# Case study: a four-helix minibinder on an effector-binding domain

The target was an integron-associated effector binding protein domain-containing protein from Bacilli. The binder was a 63-residue minibinder, altered by one or two mutations at a time. Nothing here was tested in a laboratory: the structures are computed models, and each effect was judged from how favorably a structure prediction model rated the interface.

Target sequence: MSVYTLEEKDAFTVLGFGTELTSNYTDYMGIAKEKADFWAKVTTDGTLEKLKALADDSFVFAVNEAYDNKMMYYVGVLTNETLPDATRVIQFPKGTYVVVKGDAATAEELKDTLTSLAFGQALVEEQNYEYVGGPNAAVEMGTHDGKFFGEMWIPVVEK

Starting design: MSEPRKRVVAIIARYMPDATREFKARASDGDLLALLIALEIGLSFKISPEEVIRDALERLRQQ

Modelled complex:
């Protein structure tokens, strides 16, 4: 059984609040701390509640993006609405996506597991499609049987 | 799912095979886990696997 599938998706937009990750990418503890601090901020300052009030579904997106030579990290929701204080309206293209599904005991563990399987295994094993940039997302989709579940969505193109 | 060690060694062999022997000889399990995580972070921000592995090798050689 494959750890991932290739799925066609229509284009969609994610309304995001974001931050630059300034730790070196090799400093995983620094990166993890920056991501955790940002989640704590948006969870406690009303940002996440505001996003969820606009969301078309219950999904919460954690988006990675190489943008303007920066490692950008966003928390967002699926919506066509805008907010004047939002960091970015993130455009996900119509096309083929690598999709990894998973679950975990916590939302943080879910995102870590999905990211690891997608970038550490699925994209390495996939021989016909490649990730060439653009936003990618760990998507929290809900809870089932006391576990958080979701998916990693990575836009890919034929080699 | 294969062990993280096996996954990271396979990635090294695929993208920078000349470094594989040195990693296997010198890297602890912790070093290899850190590399796997660095690959995951770097790739998610479009840093090439070759660049990630080279940076890790330089860090390994400084120990």
């Amino acid at each position: 059984m494959s750890v991932y599938t290739l799925e066609e998706k229509d284009a969609f937009t994610v309304l995001g609040f974001g931050t630059e990750l300034t730790s070196n990418y090799t400093d995983y503890m620094g990166i993890a701390k920056e991501k955790a601090d940002f989640w704590a901020k948006v969870t406690t300052d009303g940002t996440l509640e505001k996003l969820k009030a606009l969301a078309d579904d219950s999904f919460v997106f954690a988006v990675n993006e190489a943008y303007d030579n920066k490692m950008m990290y966003y928390v967002g929701v699926l919506t066509n609405e805008t907010l004047p204080d939002a960091t970015r309206v993130i455009q996900f293209p119509k096309g083929t996506y690598v999709v990894v599904k998973g679950d975990a005991a916590t939302a943080e563990e879910l995102k870590d597991t999905l990211t690891s399987l997608a970038f550490g295994q699925a994209l390495v094993e996939e021989q016909n499609y490649e990730y060439v940039g653009g936003p990618n997302a760990a998507v929290e989709m809900g809870t089932h049987d006391g576990k958080f579940f979701g998916e990693m969505w990575i836009p890919v193109v034929e080699k | 799912m294969s062990e993280p060690r096996k996954r990271v060694v396979a990635i090294i062999a695929r993208y920078m095979p000349d470094a594989t022997r040195e990693f296997k000889a010198r890297a602890s399990d912790g070093d290899l886990l850190a590399l796997l995580i660095a690959l995951e972070i770097g790739l998610s921000f479009k840093i090439s696997p070759e660049e990630v592995i080279r940076d890790a090798l330089e860090r390994l050689r400084q120990q």

The starting design met the target mainly through helix 3. Ile37, Ala38 and Ile41 of the binder lay against target residues Tyr25, Thr26, Tyr28 and Ile31, while Leu43 covered Phe119. Phe45 sat among Leu21, Asn64, Glu65 and Met71. Helix 1 added Ile11 and Arg14 beside Val124, with Arg14 also near the like-charged Lys159. On helix 4, Val52 and Asp55 reached Tyr25. Below, "the parent sequence" means the best design so far, and each new design is compared with it.

1. The first design combined Ile37Phe + Phe45Tyr, both on helix 3, and was predicted to be strongly beneficial, so it became the parent sequence. Residue 37 touched target Tyr28 before and after. Tyr45 kept the contacts of Phe45, extended them to Ala66 and Met72, and added hydrogen bonds to Asn64 and to the backbone of Met72. Larger aromatic surface at 37 and a new hydroxyl at 45 could each have helped; the pair does not show which mattered.

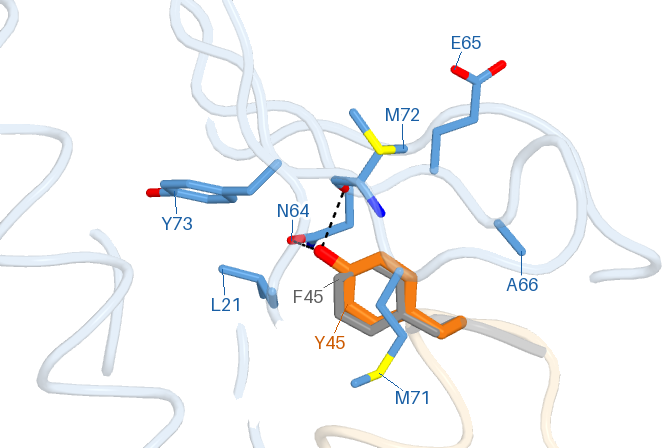
Phe45Tyr among target residues Leu21, Asn64, Glu65, Ala66, Met71, Met72 and Tyr73, with the old side chain gray, the new one orange and the target blue. Each close-up shows one of several predicted models, with close polar atoms joined by dashes; the description keeps to bonds found in a majority of the models.

2. Phe37Val, on helix 3, was predicted to be highly deleterious, and the parent sequence was kept. Val37 still touched target Tyr28, but with a smaller side chain and no aromatic ring. That loss of nonpolar surface probably explains much of the effect. Nearby, Glu40 of the binder moved from Ser116 to Thr115, losing its hydrogen bond.

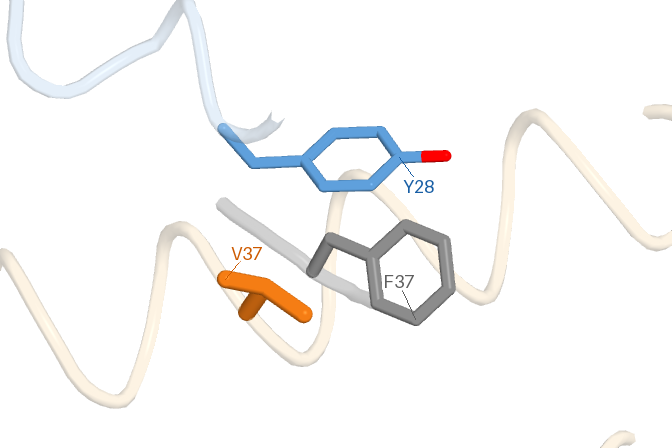
Phe37Val beside target residue Tyr28.

3. Arg7Thr + Ile11Val changed two helix 1 positions, and the design was predicted to bind more weakly; neither mutation was carried forward. Arg7 had only grazed the target around Gln121, and Thr7 settled on Gly120. Val11 still covered Val124 and also touched Gly120. The local contacts therefore do not account for the decline. Valine's smaller nonpolar surface may have contributed, but the two mutations were not separated.

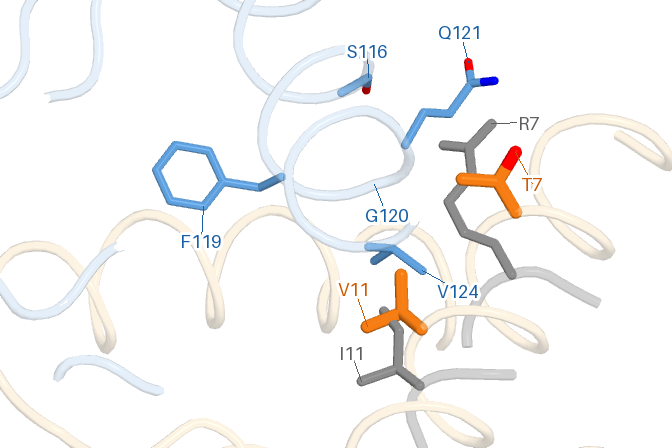
Ile11Val and Arg7Thr near target residues Ser116, Phe119, Gly120, Gln121 and Val124.

4. Leu43Lys, near the end of helix 3, was predicted to diminish binding, and the parent sequence stood. Leu43 had rested on target Phe119. Lys43 left it for Tyr131, where it made a hydrogen bond to the backbone. The whole binder shifted in the model, and Arg14 lost its hydrogen bond to the backbone of Val124. A likely reason is that a charged side chain is a poor replacement for a nonpolar one against an aromatic residue.

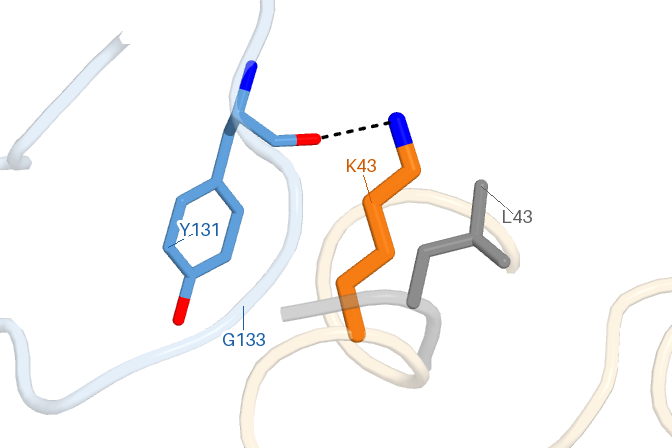
Leu43Lys near target residues Tyr131 and Gly133, with the old binder laid onto the new pose.

5. Arg14Lys, on helix 1, was predicted to be essentially neutral, so the parent sequence was left unchanged. Both side chains lay against target Val124 and hydrogen-bonded to its backbone, and both brought a positive charge close to Lys159. The swap kept the charge and a long, flexible chain, which plausibly explains why so little changed.

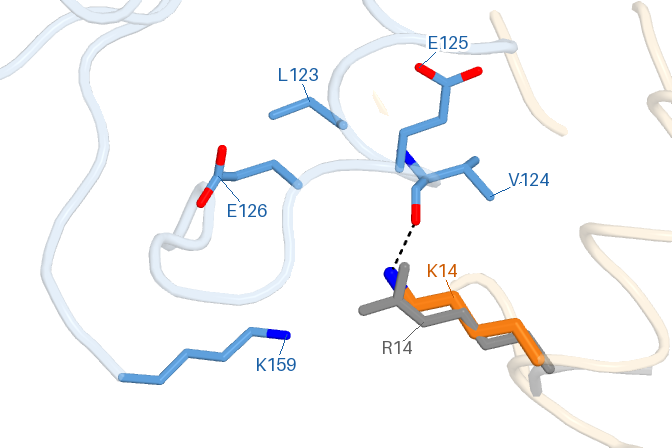
Arg14Lys near target residues Leu123, Val124, Glu125, Glu126 and Lys159.

6. Ile11Phe + Val52Ile, on helices 1 and 4, was predicted to be beneficial, and both mutations entered the parent sequence. Phe11 stayed on target Val124 and Ile52 stayed on Tyr25, each offering more nonpolar surface than the residue it replaced. That may be the source of the gain, though its division between the two is unknown. Elsewhere, Leu43 now also reached Tyr131, Ser44 hydrogen-bonded to Asn136, and Glu40 exchanged Ser116 for Thr115.

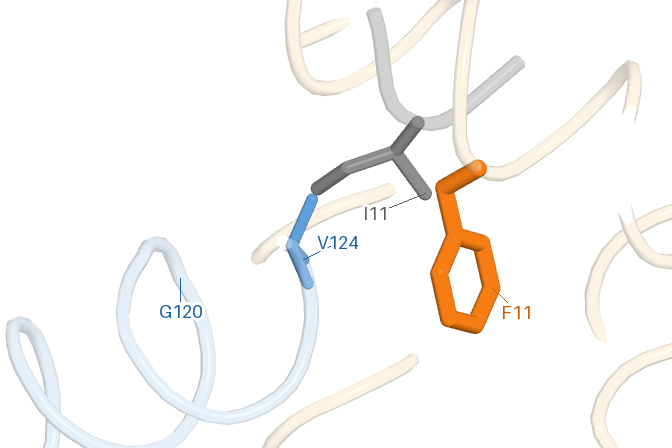
Ile11Phe beside target residues Gly120 and Val124.

7. Ser44Pro, in the last part of helix 3, was predicted to be harmful, and the parent sequence was retained. Ser44 had touched target Asn64 and hydrogen-bonded to Asn136. Pro44 lost both and lay on Tyr131 instead, while neighboring Tyr45 lost its hydrogen bond to Asn64. Proline has no polar side-chain group to replace the serine hydroxyl, which probably accounts for part of the loss.

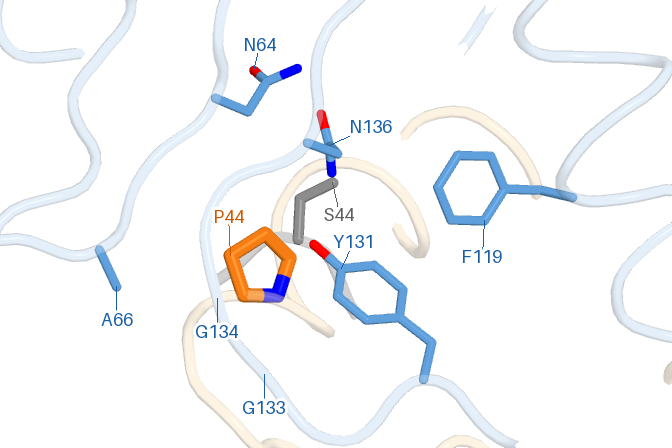
Ser44Pro near target residues Asn64, Ala66, Phe119, Tyr131, Gly133, Gly134 and Asn136.

8. Ser44Asp + Tyr45Leu, neighbors on helix 3, gave a weaker modelled interaction, and neither mutation was kept. Asp44 formed new hydrogen bonds to the backbone of target Ala66 and Gly134. Leu45, however, kept only Ala66 and Met71 from the broad contact made by Tyr45, and lost both of its hydrogen bonds. The binder also shifted. The loss of the aromatic side chain may have outweighed the new polar contacts, but the pair cannot prove it.

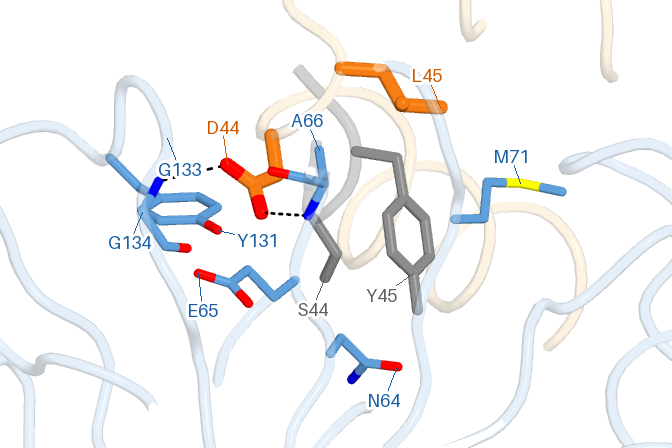
Tyr45Leu and Ser44Asp near target residues Asn64, Glu65, Ala66, Met71, Tyr131, Gly133 and Gly134.

9. Glu22Phe + Leu43Tyr, on helices 2 and 3, was predicted to be severely deleterious, leaving the parent sequence in place. Residue 22 had no steady contact with the target in either form. Tyr43 touched the same target residues as Leu43, Phe119 and Tyr131. The contacts thus give no explanation. A bulkier, more polar side chain at 43 may have fitted less well, but Glu22Phe could also have done the damage.

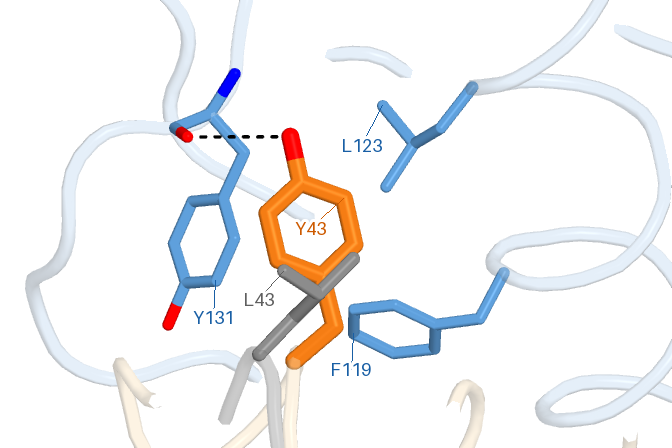
Leu43Tyr near target residues Phe119, Leu123 and Tyr131.

10. Leu43Gln + Tyr45Arg, both on helix 3, was predicted to weaken binding drastically, and the parent sequence remained. The model no longer placed the binder reliably, so no new contacts can be read from it. What was replaced is clear: Leu43 on target Phe119 and Tyr131, and Tyr45 across Leu21, Asn64, Glu65, Ala66, Met71 and Met72. Putting polar and charged groups where nonpolar surface had been buried is a plausible cause, with the two contributions unresolved.

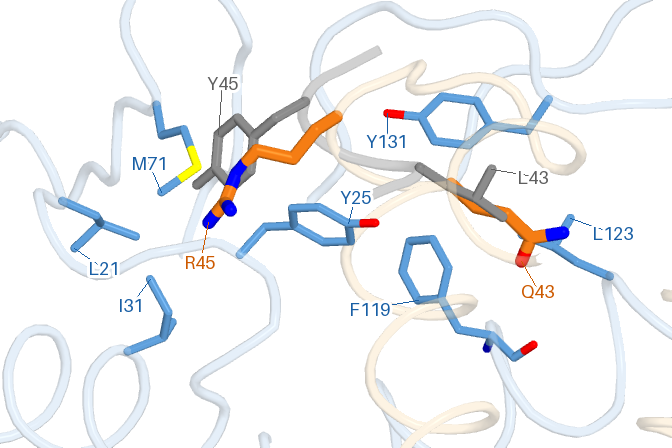
Tyr45Arg and Leu43Gln, laid onto the earlier design's pose, near target residues Leu21, Tyr25, Ile31, Met71, Phe119, Leu123 and Tyr131.

11. Glu40Tyr + Ile41Val, adjacent on helix 3, was predicted to be deleterious and was not carried forward. Tyr40 kept Glu40's contacts with target Thr115 and Phe119 and gained hydrogen bonds to Lys35 and Asn64. Val41 held on to Tyr25 but lost Tyr28 and Ile31. The smaller nonpolar side chain at 41 may have cost more than Tyr40 returned, although neither mutation was tested alone.

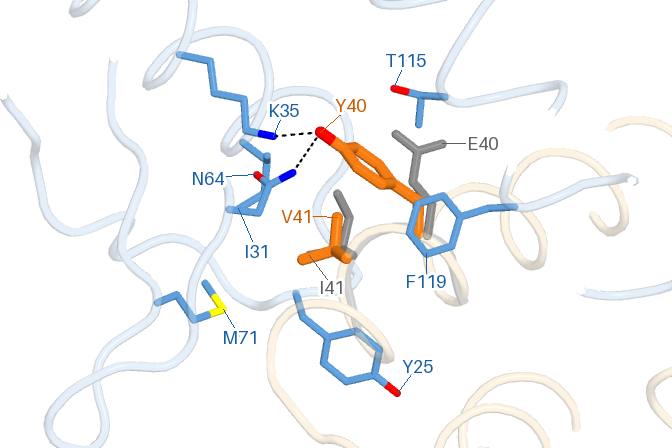
Glu40Tyr and Ile41Val near target residues Tyr25, Ile31, Lys35, Asn64, Met71, Thr115 and Phe119.

12. Arg14His, on helix 1, was predicted to bind more weakly, and the parent sequence held its place. In that parent, Arg14 hydrogen-bonded to the backbone of target Glu126. His14 touched Val124 but made no such bond. Histidine is shorter and usually carries less positive charge, so it probably could not take over arginine's role. Asp55 also lost its hydrogen bond to Tyr25 in this model.

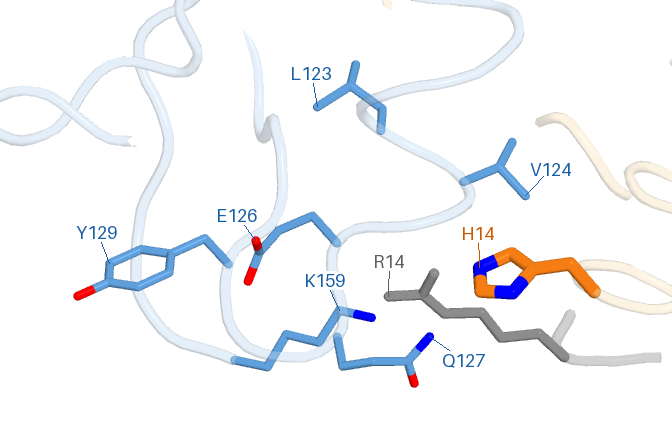
Arg14His near target residues Leu123, Val124, Glu126, Gln127, Tyr129 and Lys159.

13. Phe37Ile, on helix 3, was predicted to be harmful, and Phe37 stayed in the parent sequence. Ile37 still met target Tyr28, so the list of contacts at this position did not change. What disappeared was the aromatic ring facing another aromatic residue, the likeliest reason for the decline. Small rearrangements followed around Glu40, Leu43 and Ser44.

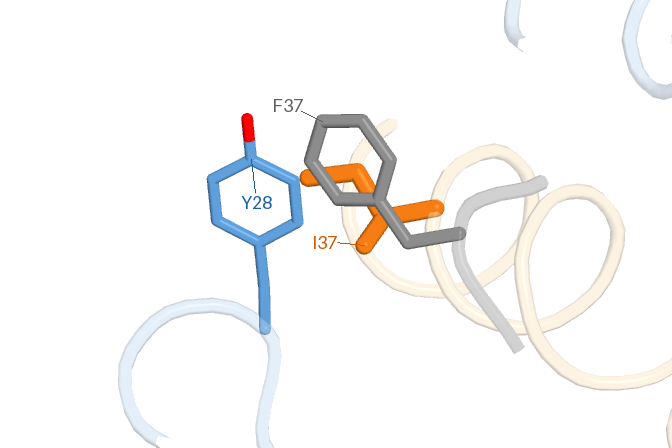
Phe37Ile beside target residue Tyr28.

14. Leu43Ile, on helix 3, was predicted to be beneficial and was carried into the parent sequence. Ile43 remained on target Phe119 but gave up Tyr131. On helix 1, Arg7 gained a hydrogen bond to Gln121, Ala10 reached Val124, and Phe11 reached Gly120. The mutation preserved size and nonpolar character; the improvement may reflect the better-seated helix 1, though the contacts do not prove this.

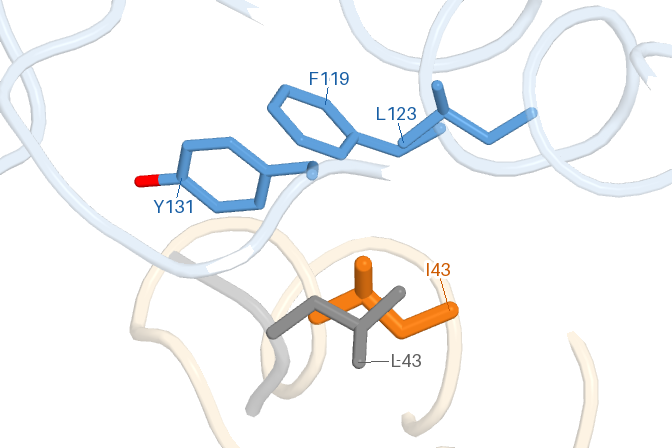
Leu43Ile near target residues Phe119, Leu123 and Tyr131.

15. Asp55Ser, on helix 4, was predicted to be harmless but no improvement, so the parent sequence kept Asp55. Asp55 had hydrogen-bonded to target Tyr25, whereas Ser55 hardly met it. Losing the bond with so little effect suggests that it added little to the predicted interaction.

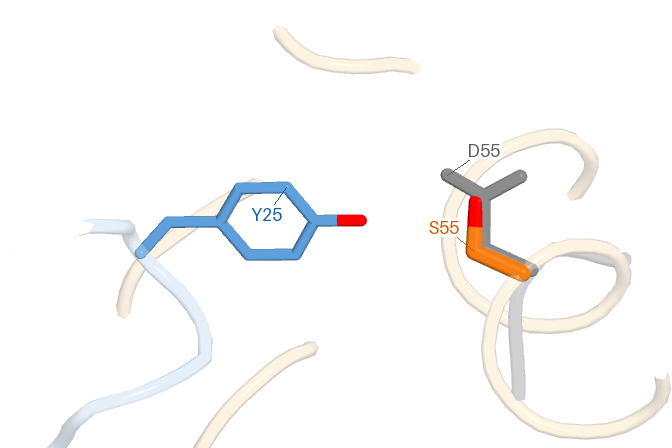
Asp55Ser beside target residue Tyr25.

16. Tyr45Phe, on helix 3, was predicted to be close to neutral, and the parent sequence kept Tyr45. Phe45 lost the hydrogen bonds to target Asn64 and to the backbone of Met72, along with contact to Met72. It still covered Leu21, Asn64, Glu65 and Met71. The retained aromatic surface probably matters more here than the hydroxyl.

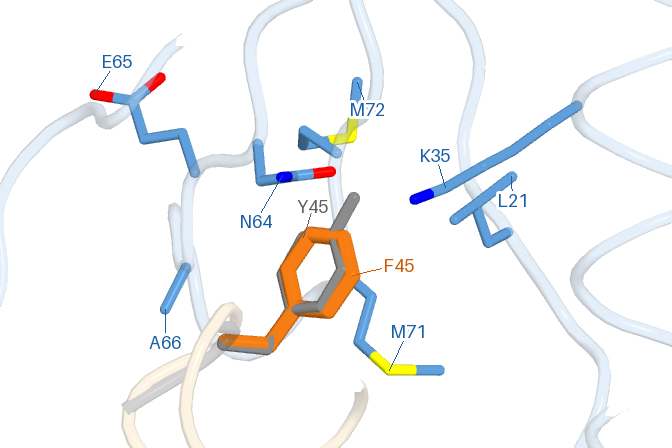
Tyr45Phe near target residues Leu21, Lys35, Asn64, Glu65, Ala66, Met71 and Met72.

The best design overall was the one completed by Leu43Ile. It differed from the start by Ile11Phe, Ile37Phe, Leu43Ile, Phe45Tyr and Val52Ile, and was predicted to bind far more tightly.

Final design: MSEPRKRVVAFIARYMPDATREFKARASDGDLLALLFALEIGISYKISPEEIIRDALERLRQQ

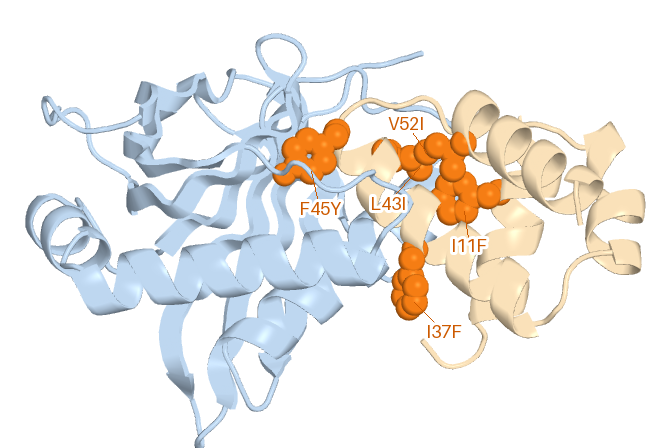
The whole final complex, with the target in pale blue, the binder in pale orange and the side chains that differ from the start as orange spheres.

What this target wants from a binder, according to the predictions, is a mostly nonpolar helix 3 with particular shapes at particular places. Position 37, facing target Tyr28, favored phenylalanine; isoleucine and valine were each worse when tested alone. Position 43, against Phe119, favored a branched nonpolar side chain, with isoleucine ahead of leucine. Lysine there was harmful by itself, and tyrosine and glutamine appeared only in poor pairs. Position 45, in the pocket around Leu21, Asn64 and Met71, favored an aromatic ring, with tyrosine and phenylalanine nearly equal. Leucine and arginine fared badly there, but always alongside another mutation.

Around this core, position 14 favored a long, positively charged side chain able to reach the backbone near Val124; arginine and lysine were equivalent, histidine worse. Serine at 44 was better than proline, while aspartate was tried only in a pair. Larger nonpolar side chains at 11 and 52 look promising but were never separated. Keeping isoleucine at 41 is reasonable on similarly limited evidence. The hydrogen bond from Asp55 appears dispensable. The predictions favor filling the nonpolar surface first, and advise against trading it for charge or for extra hydrogen bonds.